Designing a minibinder against a helix-turn-helix domain protein

The binder covers a patch in the C-terminal part of its target, a helix-turn-helix domain protein from Roseobacteraceae. Leucine, isoleucine and aromatic side chains lie there among short helices and loops, bordered by acidic groups and exposed backbone. The binder has 78 residues in three helices and initially meets this surface with the first two.

Target sequence: MKRLSTLRTHAAALAGLPSLSQTQISNRWQLHSDTVRRVLREYSIRPAPGPWKRPCYAITDVWRVEGVPHAEMLDQDQHPALLEPLLTGKDLAEELGCVPATIRNYARDNIIPSLRIGGSIRFRKNQIEGLFDVA

Starting binder: MPERRARALFKRAAFLGRAAEVFIEDGGPTLRQRARLAELLQRYLRRLAALPDEDRPRRERIRRAFRYFDDVIRRLAQ

Structure prediction before any mutation:
Amino acid sequence: MKRLSTLRTHAAALAGLPSLSQTQISNRWQLHSDTVRRVLREYSIRPAPGPWKRPCYAITDVWRVEGVPHAEMLDQDQHPALLEPLLTGKDLAEELGCVPATIRNYARDNIIPSLRIGGSIRFRKNQIEGLFDVA
Amino acid sequence: MPERRARALFKRAAFLGRAAEVFIEDGGPTLRQRARLAELLQRYLRRLAALPDEDRPRRERIRRAFRYFDDVIRRLAQ
């Protein structure tokens, strides 16, 4: 009884979350399909079960690659922020009026929040957006 | 052209100041993060102070920016 109740709680916490095709992952990560396939293989991520003719991947597995390994332990109101598109160093550089190398240096020095996917630096919109507010 | 440069300097300094505030709220930055943020903020402050008076945006905005960044630098030192 206790285990069943716990399992139903986790299922309810993840209800309604999408699965992504490889193309949708490629667009989200802004990485070529070959790189996406390599990254998924490195994390031992398999397609989610389903009736689809092409493989789709649970967003929770995508988030695991993105540095959120246990999304079911987060409050459900945190999930919409994790679904937002990722930003690139170029996106930040354009907004700040600097070259992308400056953004890479900030990420390397751990003075702004970042994540790495397949060797590329990406940024979560909700972690970065408030940093653009002018005093 | 000088006003565009000032806006870019303000945006970059504000961006880093906001990042520093997040670290302070989250339990304090590491010694390396503290030193790097303070160095970058001070560098931007020097660049803003070096702008010619005729090229500066409103003096009130400049003074407010200096007060804000001085406050952030002091909080990083705590």

Every structure here, and every gain, loss or tie, is computed rather than measured. Each step makes one or more swaps in the template, the best design so far, and is compared with it. Swapped positions always belong to the binder.

Step 1. How does Gln33Tyr+Tyr68Met stack up against the starting template on binding? Prediction: far behind it. Gln33 in helix 2 hydrogen-bonds to the backbone of target Asn110, while Tyr68 in helix 3 has no lasting contact. The variant cannot be placed reliably on the target. A bulky ring may fit poorly at 33, or losing Tyr68 may disturb the binder's fold.

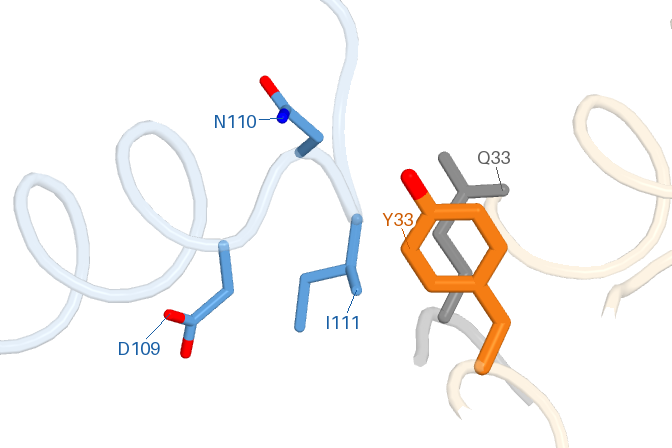
Gln33Tyr overlaid on the earlier pose near target Asp109, Asn110 and Ile111, with the old side chain gray, the new one orange and target residues blue. These views use one predicted model apiece and draw its polar contacts as dashes; the text counts only contacts that most of the models share.

Step 2. What does Asp70Arg do to complex formation? Prediction: it strongly disfavours it. Asp70 in helix 3 makes no steady contact with the target, so contacts do not explain why the variant lacks a dependable pose. Reversing a charge in an already arginine-rich helix may unsettle the binder itself.

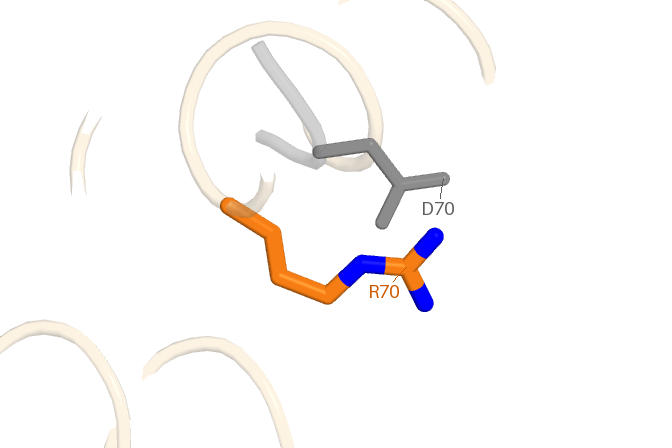
Asp70Arg overlaid on the earlier pose, with no target residue near enough to draw.

Step 3. Does the design bind worse than the template after Arg12Gln? Prediction: no, it binds far better. Arg12 in helix 1 simply rests against target Leu96. Glutamine keeps that contact and adds hydrogen bonds to the backbone of Leu96 and Gly97. Its shorter, neutral side chain seems well sized to reach the backbone where the target's helix ends. This variant becomes the template.

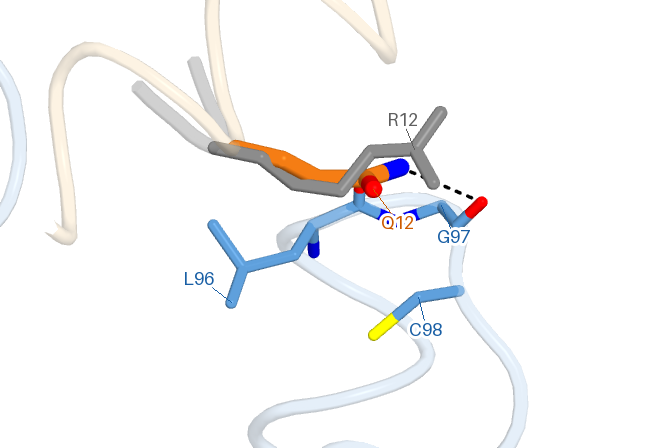
Arg12Gln beside target Leu96, Gly97 and Cys98.

Step 4. Does Leu16His+Arg18Phe strengthen, weaken or preserve binding? Prediction: it weakens it greatly. In the template's helix 1, Leu16 lies against target Tyr106, and Arg18 leans on target Leu131 while hydrogen-bonding to the Gly130 backbone. No trustworthy complex emerges for the variant. Histidine makes a greasy contact more polar and phenylalanine cannot supply the hydrogen bond, so either could be responsible.

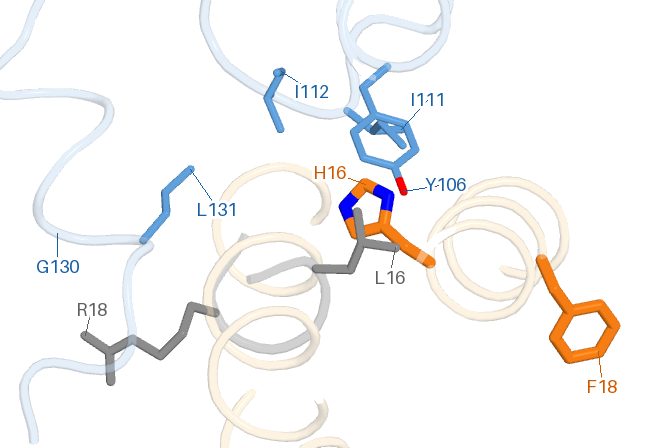
Leu16His+Arg18Phe overlaid on the earlier pose near target Tyr106, Ile111, Ile112, Gly130 and Leu131.

Step 5. Does Lys11Leu+Leu16Ser improve recognition of the target? Prediction: no, recognition worsens sharply. Lys11 in helix 1 forms a salt bridge with target Glu95 and a hydrogen bond to its backbone, and leucine can make neither. The binder shifts to another pose, where Leu11 has no steady partner and Ser16, instead of lying on target Tyr106, only grazes Asp109, Asn110 and Ile111.

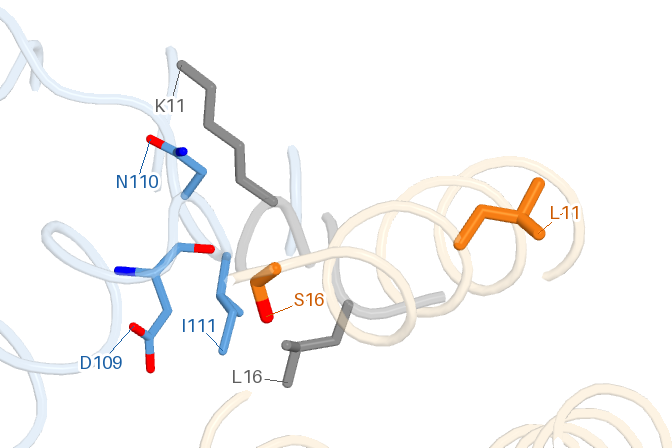
Lys11Leu+Leu16Ser near target Asp109, Asn110 and Ile111, with the old binder overlaid on the new pose.

Step 6. Where does Ala8Leu+Phe15His stand against the template on binding? Prediction: far behind it. In helix 1, Ala8 just brushes target Leu96 and Gly97, while Phe15 nestles among target Leu96, Ile112, Leu131 and Phe132. The variant's placement is uncertain. Burying a polar ring in that hydrophobic hollow is probably costly, though a larger residue at 8 could also crowd the interface.

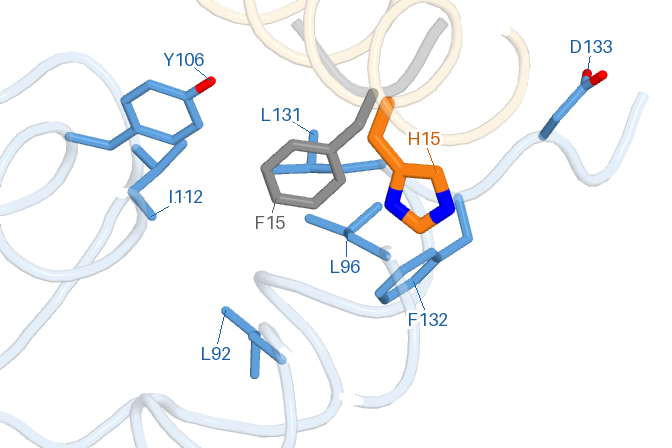
Phe15His overlaid on the earlier pose among target Leu92, Leu96, Tyr106, Ile112, Leu131, Phe132 and Asp133.

Step 7. How does Val22Ala affect complex formation? Prediction: it leaves it about the same. Val22 in helix 1 makes only glancing contact with target Leu131, and the smaller alanine loses it. That contact apparently contributes little. The template keeps valine.

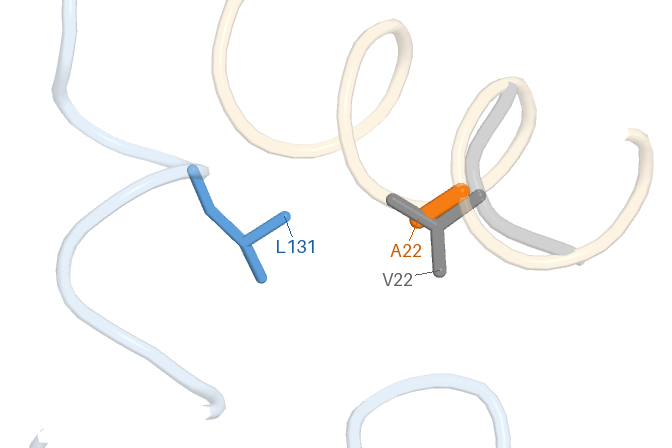
Val22Ala beside target Leu131.

Step 8. Is the design a worse binder after Lys11Asn+Gln33His? Prediction: yes, much worse. Asparagine is too short and lacks the charge to reproduce Lys11's salt bridge with target Glu95. Histidine replaces the glutamine that bonds to the target's Asn110 backbone. No reliable pose results. Losing the charge pair is a plausible cause, as in step 5, but neither step tests it alone.

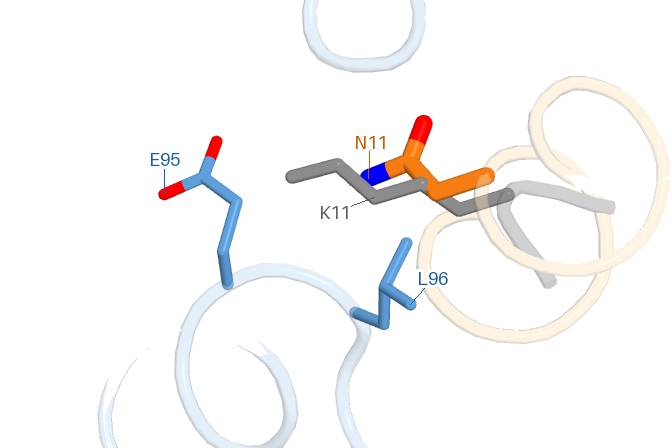
Lys11Asn beside target Glu95 and Leu96.

Step 9. What is the best estimate for Ala14Val+Gln33Glu: stronger, weaker or preserved binding? Prediction: much weaker. Ala14 in helix 1 skims target Leu131 and Asp133, whereas valine settles against Val134. Glu33 still hydrogen-bonds to target Asn110, but binder Phe23 loses its contact with target Ile111. That loss, or a negative charge near target Asp109, may outweigh the new packing.

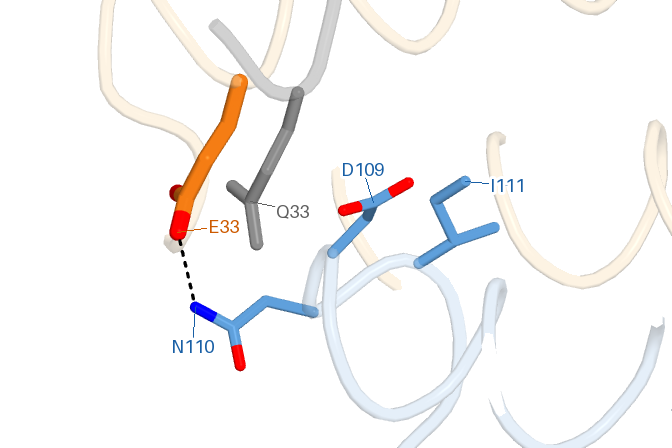
Gln33Glu beside target Asp109, Asn110 and Ile111.

Step 10. Is the target recognised better with Gln12Met+Ala19Pro? Prediction: no, far worse. Methionine gives up the amide that bonds Gln12 to the backbone of target Leu96 and Gly97. Proline replaces an alanine that sits against target Leu131, and it tends to kink a helix. Either change might explain why the complex cannot be modelled with confidence.

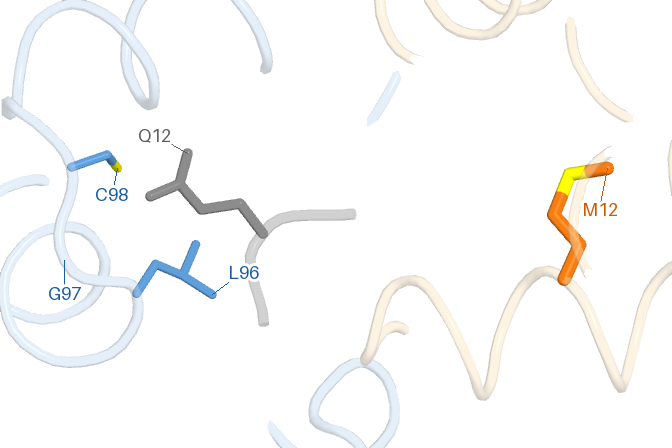
Gln12Met overlaid on the earlier pose near target Leu96, Gly97 and Cys98.

Step 11. How does Phe23His+Gly28Thr compare with the template on binding? Prediction: ahead of it. Phe23 in helix 1 rests on target Ile111, while histidine hydrogen-bonds to the backbone of Asn110 and Ile111. Loop position 28 has no steady target contact before or after. A polar ring meeting exposed backbone is the likelier source of the gain, although threonine may help indirectly. Both swaps enter the template.

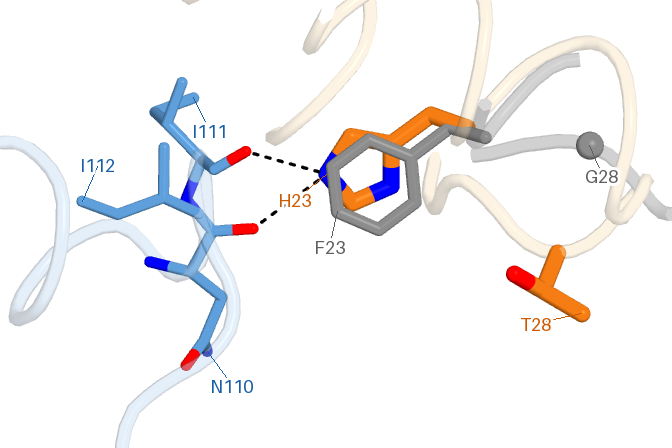
Phe23His+Gly28Thr, with target Asn110, Ile111 and Ile112.

Step 12. What follows for complex formation from Gln12Tyr+Arg18Trp? Prediction: it is heavily disfavoured. In this template, Gln12 keeps its backbone hydrogen bonds and fits against target Leu96 and Cys98, and Arg18 lies along target Leu131. The variant has no convincing pose. Large, rigid rings may be unable to follow the surface as these flexible polar side chains do.

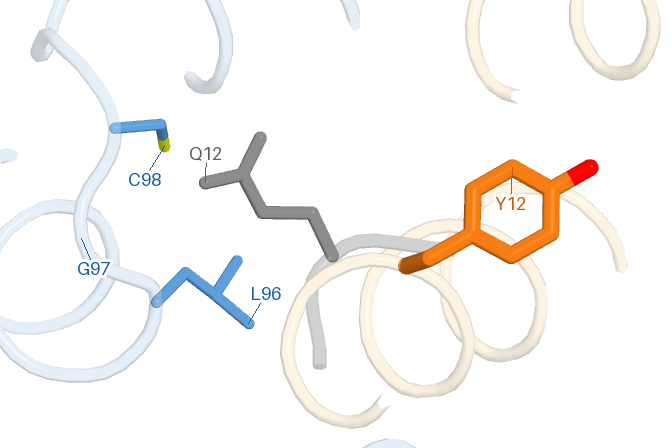
Gln12Tyr overlaid on the earlier pose near target Leu96, Gly97 and Cys98.

Step 13. Does binding suffer after Arg18Lys+Ala19Gly? Prediction: yes, badly. Both original residues touch target Leu131, and the variant's position on the target is unresolved. Lysine keeps the charge but lacks arginine's broad, flat tip, while glycine removes a methyl group and loosens the helix. Keeping the positive charge is not enough in this combination.

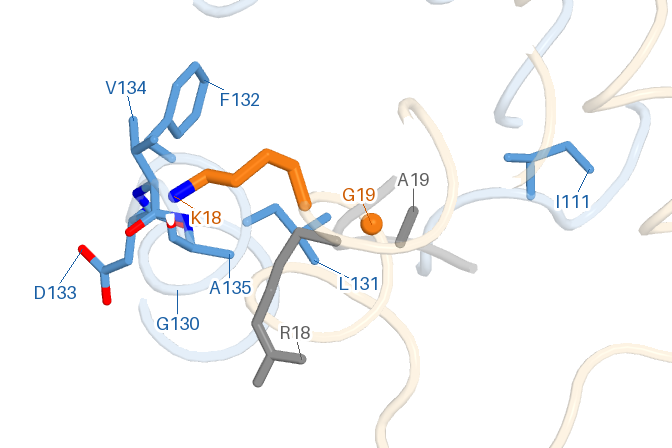
Arg18Lys+Ala19Gly overlaid on the earlier pose near target Ile111 and the stretch from Gly130 to Ala135.

Step 14. Would Phe15Leu+Tyr44Asp strengthen, weaken or preserve binding? Prediction: it weakens it greatly. Leu15 reaches the same target residues as Phe15: Leu96, Tyr106, Ile112, Leu131 and Phe132. Asp44 in helix 2 loses tyrosine's by now faint contact with Tyr106. Binder Ala19 moves from target Leu131 to Ile111, and binder Lys11 slips off Leu96. Leucine may fill the hollow less fully, or aspartate may disturb the fit nearby.

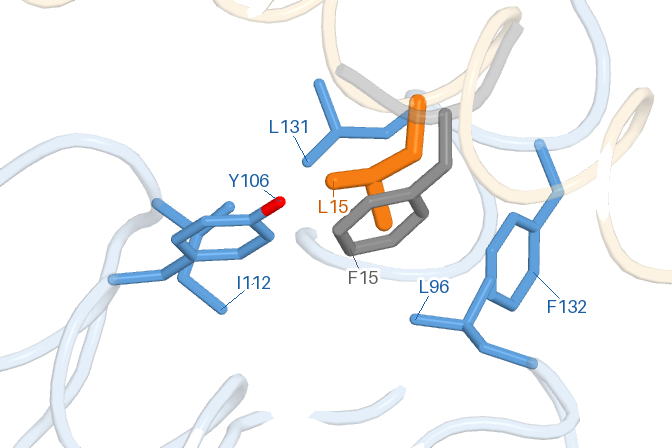
Phe15Leu among target Leu96, Tyr106, Ile112, Leu131 and Phe132.

Step 15. Does Phe15Val+Leu16Gln confer better recognition of the target? Prediction: no, recognition deteriorates severely. Valine is much smaller than the ring that occupies the target's hydrophobic hollow, and glutamine puts a polar group where Leu16 meets target Tyr106. No dependable pose is found, plausibly because the middle of the interface loses so much nonpolar surface.

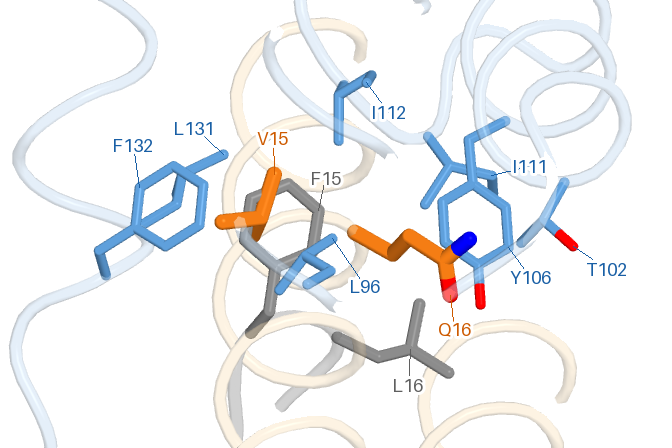
Phe15Val+Leu16Gln overlaid on the earlier pose near target Leu96, Thr102, Tyr106, Ile111, Ile112, Leu131 and Phe132.

Step 16. How does Gln33Ile+Asp55Ser measure up to the template on binding? Prediction: ahead of it. Isoleucine gives up the hydrogen bond to the target's Asn110 backbone and only lightly touches Asp109, Asn110 and Ile111. Loop position 55 stays out of contact. Elsewhere, binder Arg18 now lies against target Asp133 and hydrogen-bonds to its backbone. A subtle reseating may account for the gain, but neither swap can claim it alone. Both are carried into the template.

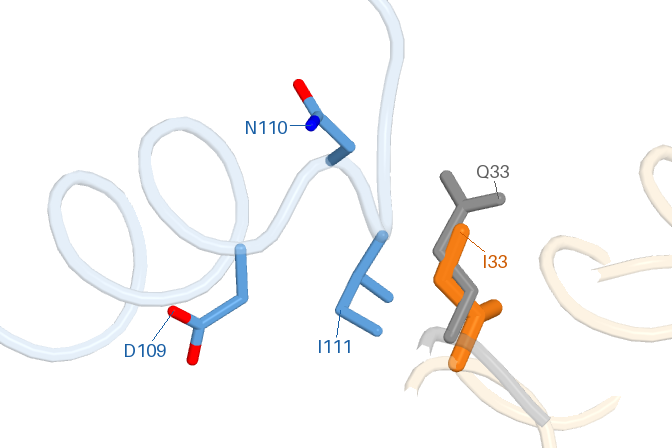
Gln33Ile beside target Asp109, Asn110 and Ile111.

Step 17. What effect does Met1Ser+Arg36Ala have on complex formation? Prediction: it strongly disfavours it. Arg36 in helix 2 forms a salt bridge with target Asp109 and lies across Ile111, and alanine keeps neither contact. The binder adopts a different pose, in which its previously free first residue, now serine, brushes target Ala135. Losing the arginine anchor is the more likely cause.

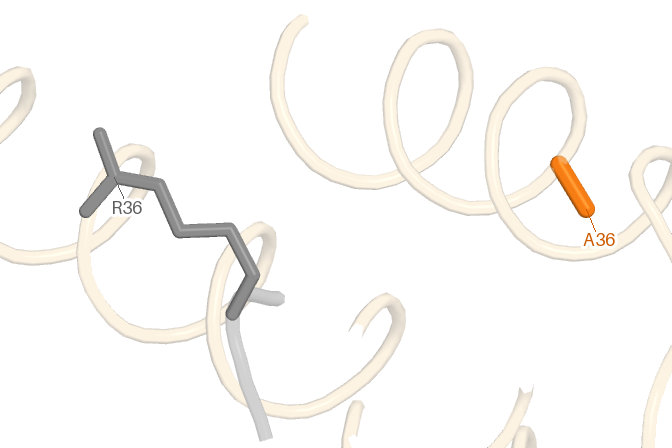
Arg36Ala with the old binder overlaid on the new pose and no target residue near enough to draw.

Step 18. Is this a poorer binder after Pro2Gln+Leu37Ser? Prediction: yes, far poorer. Pro2, at the start of helix 1, has no steady target contact, but Leu37 in helix 2 presses on target Ile111. The variant cannot be positioned with any certainty. Small, polar serine probably leaves that hydrophobic side chain poorly covered, though an effect of the proline swap is not excluded.

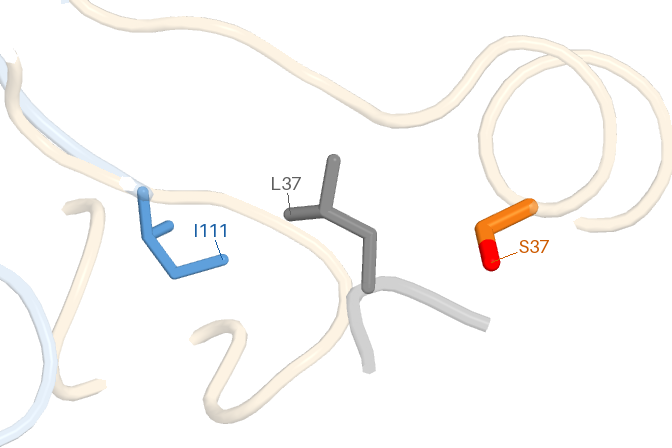
Leu37Ser overlaid on the earlier pose beside target Ile111.

Step 19. By best estimate, does Arg36Ala+Leu37Ser strengthen, weaken or preserve binding? Prediction: it weakens it greatly. The pair removes the salt bridge to target Asp109 and both side chains' packing against Ile111, and no credible pose remains. With the binder's N-terminus untouched, this supports the inference that the helix 2 swaps drive the losses in steps 17 and 18.

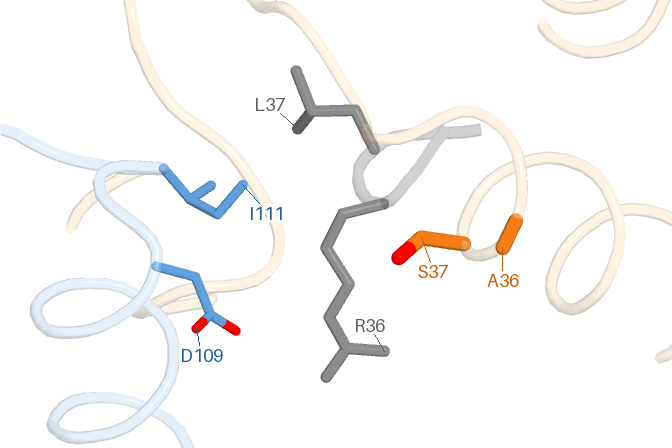
Arg36Ala+Leu37Ser overlaid on the earlier pose near target Asp109 and Ile111.

The best design overall is the template from step 16, which carries Arg12Gln+Phe23His+Gly28Thr+Gln33Ile+Asp55Ser. It is predicted to bind far better than the starting design, and its interface is modelled with confidence.

Final binder: MPERRARALFKQAAFLGRAAEVHIEDGTPTLRIRARLAELLQRYLRRLAALPDESRPRRERIRRAFRYFDDVIRRLAQ

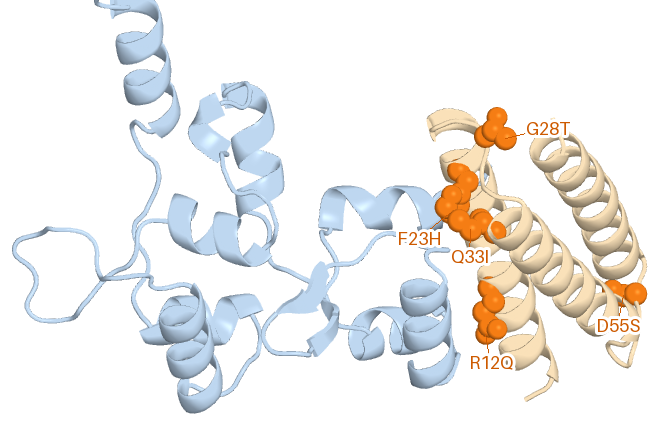
The whole final complex, with the target pale blue, the binder pale orange and the side chains that differ from the start as orange spheres.

What does this target want from a binder? The predictions favour a hydrophobic centre, with binder Phe15 in the hollow formed by target Leu96, Tyr106, Ile112, Leu131 and Phe132. Around it, binder Leu16 and Leu40 cover Tyr106, Ala19 fits against Leu131, and Leu37 covers Ile111. On the flanks they favour positive side chains, with binder Lys11 paired to target Glu95 and Arg36 to Asp109.

They also favour side chains that hydrogen-bond to exposed target backbone: Gln12 at Leu96 and Gly97, His23 at Asn110 and Ile111, and Arg18 along Leu131 to Asp133. Binder position 22 tolerates a smaller residue, and position 33 can do without its hydrogen bond, at least with His23 and Ser55 present.

The predictions argue against shrinking the hydrophobic centre or making it polar, removing either salt bridge, placing bulky rings at 12 and 18, and putting proline or glycine at 19. Most of these warnings rest on paired swaps, so the blame on any one residue is inferred. Asp70Arg adds a separate caution: even a charge reversal away from the interface can cost the predicted complex.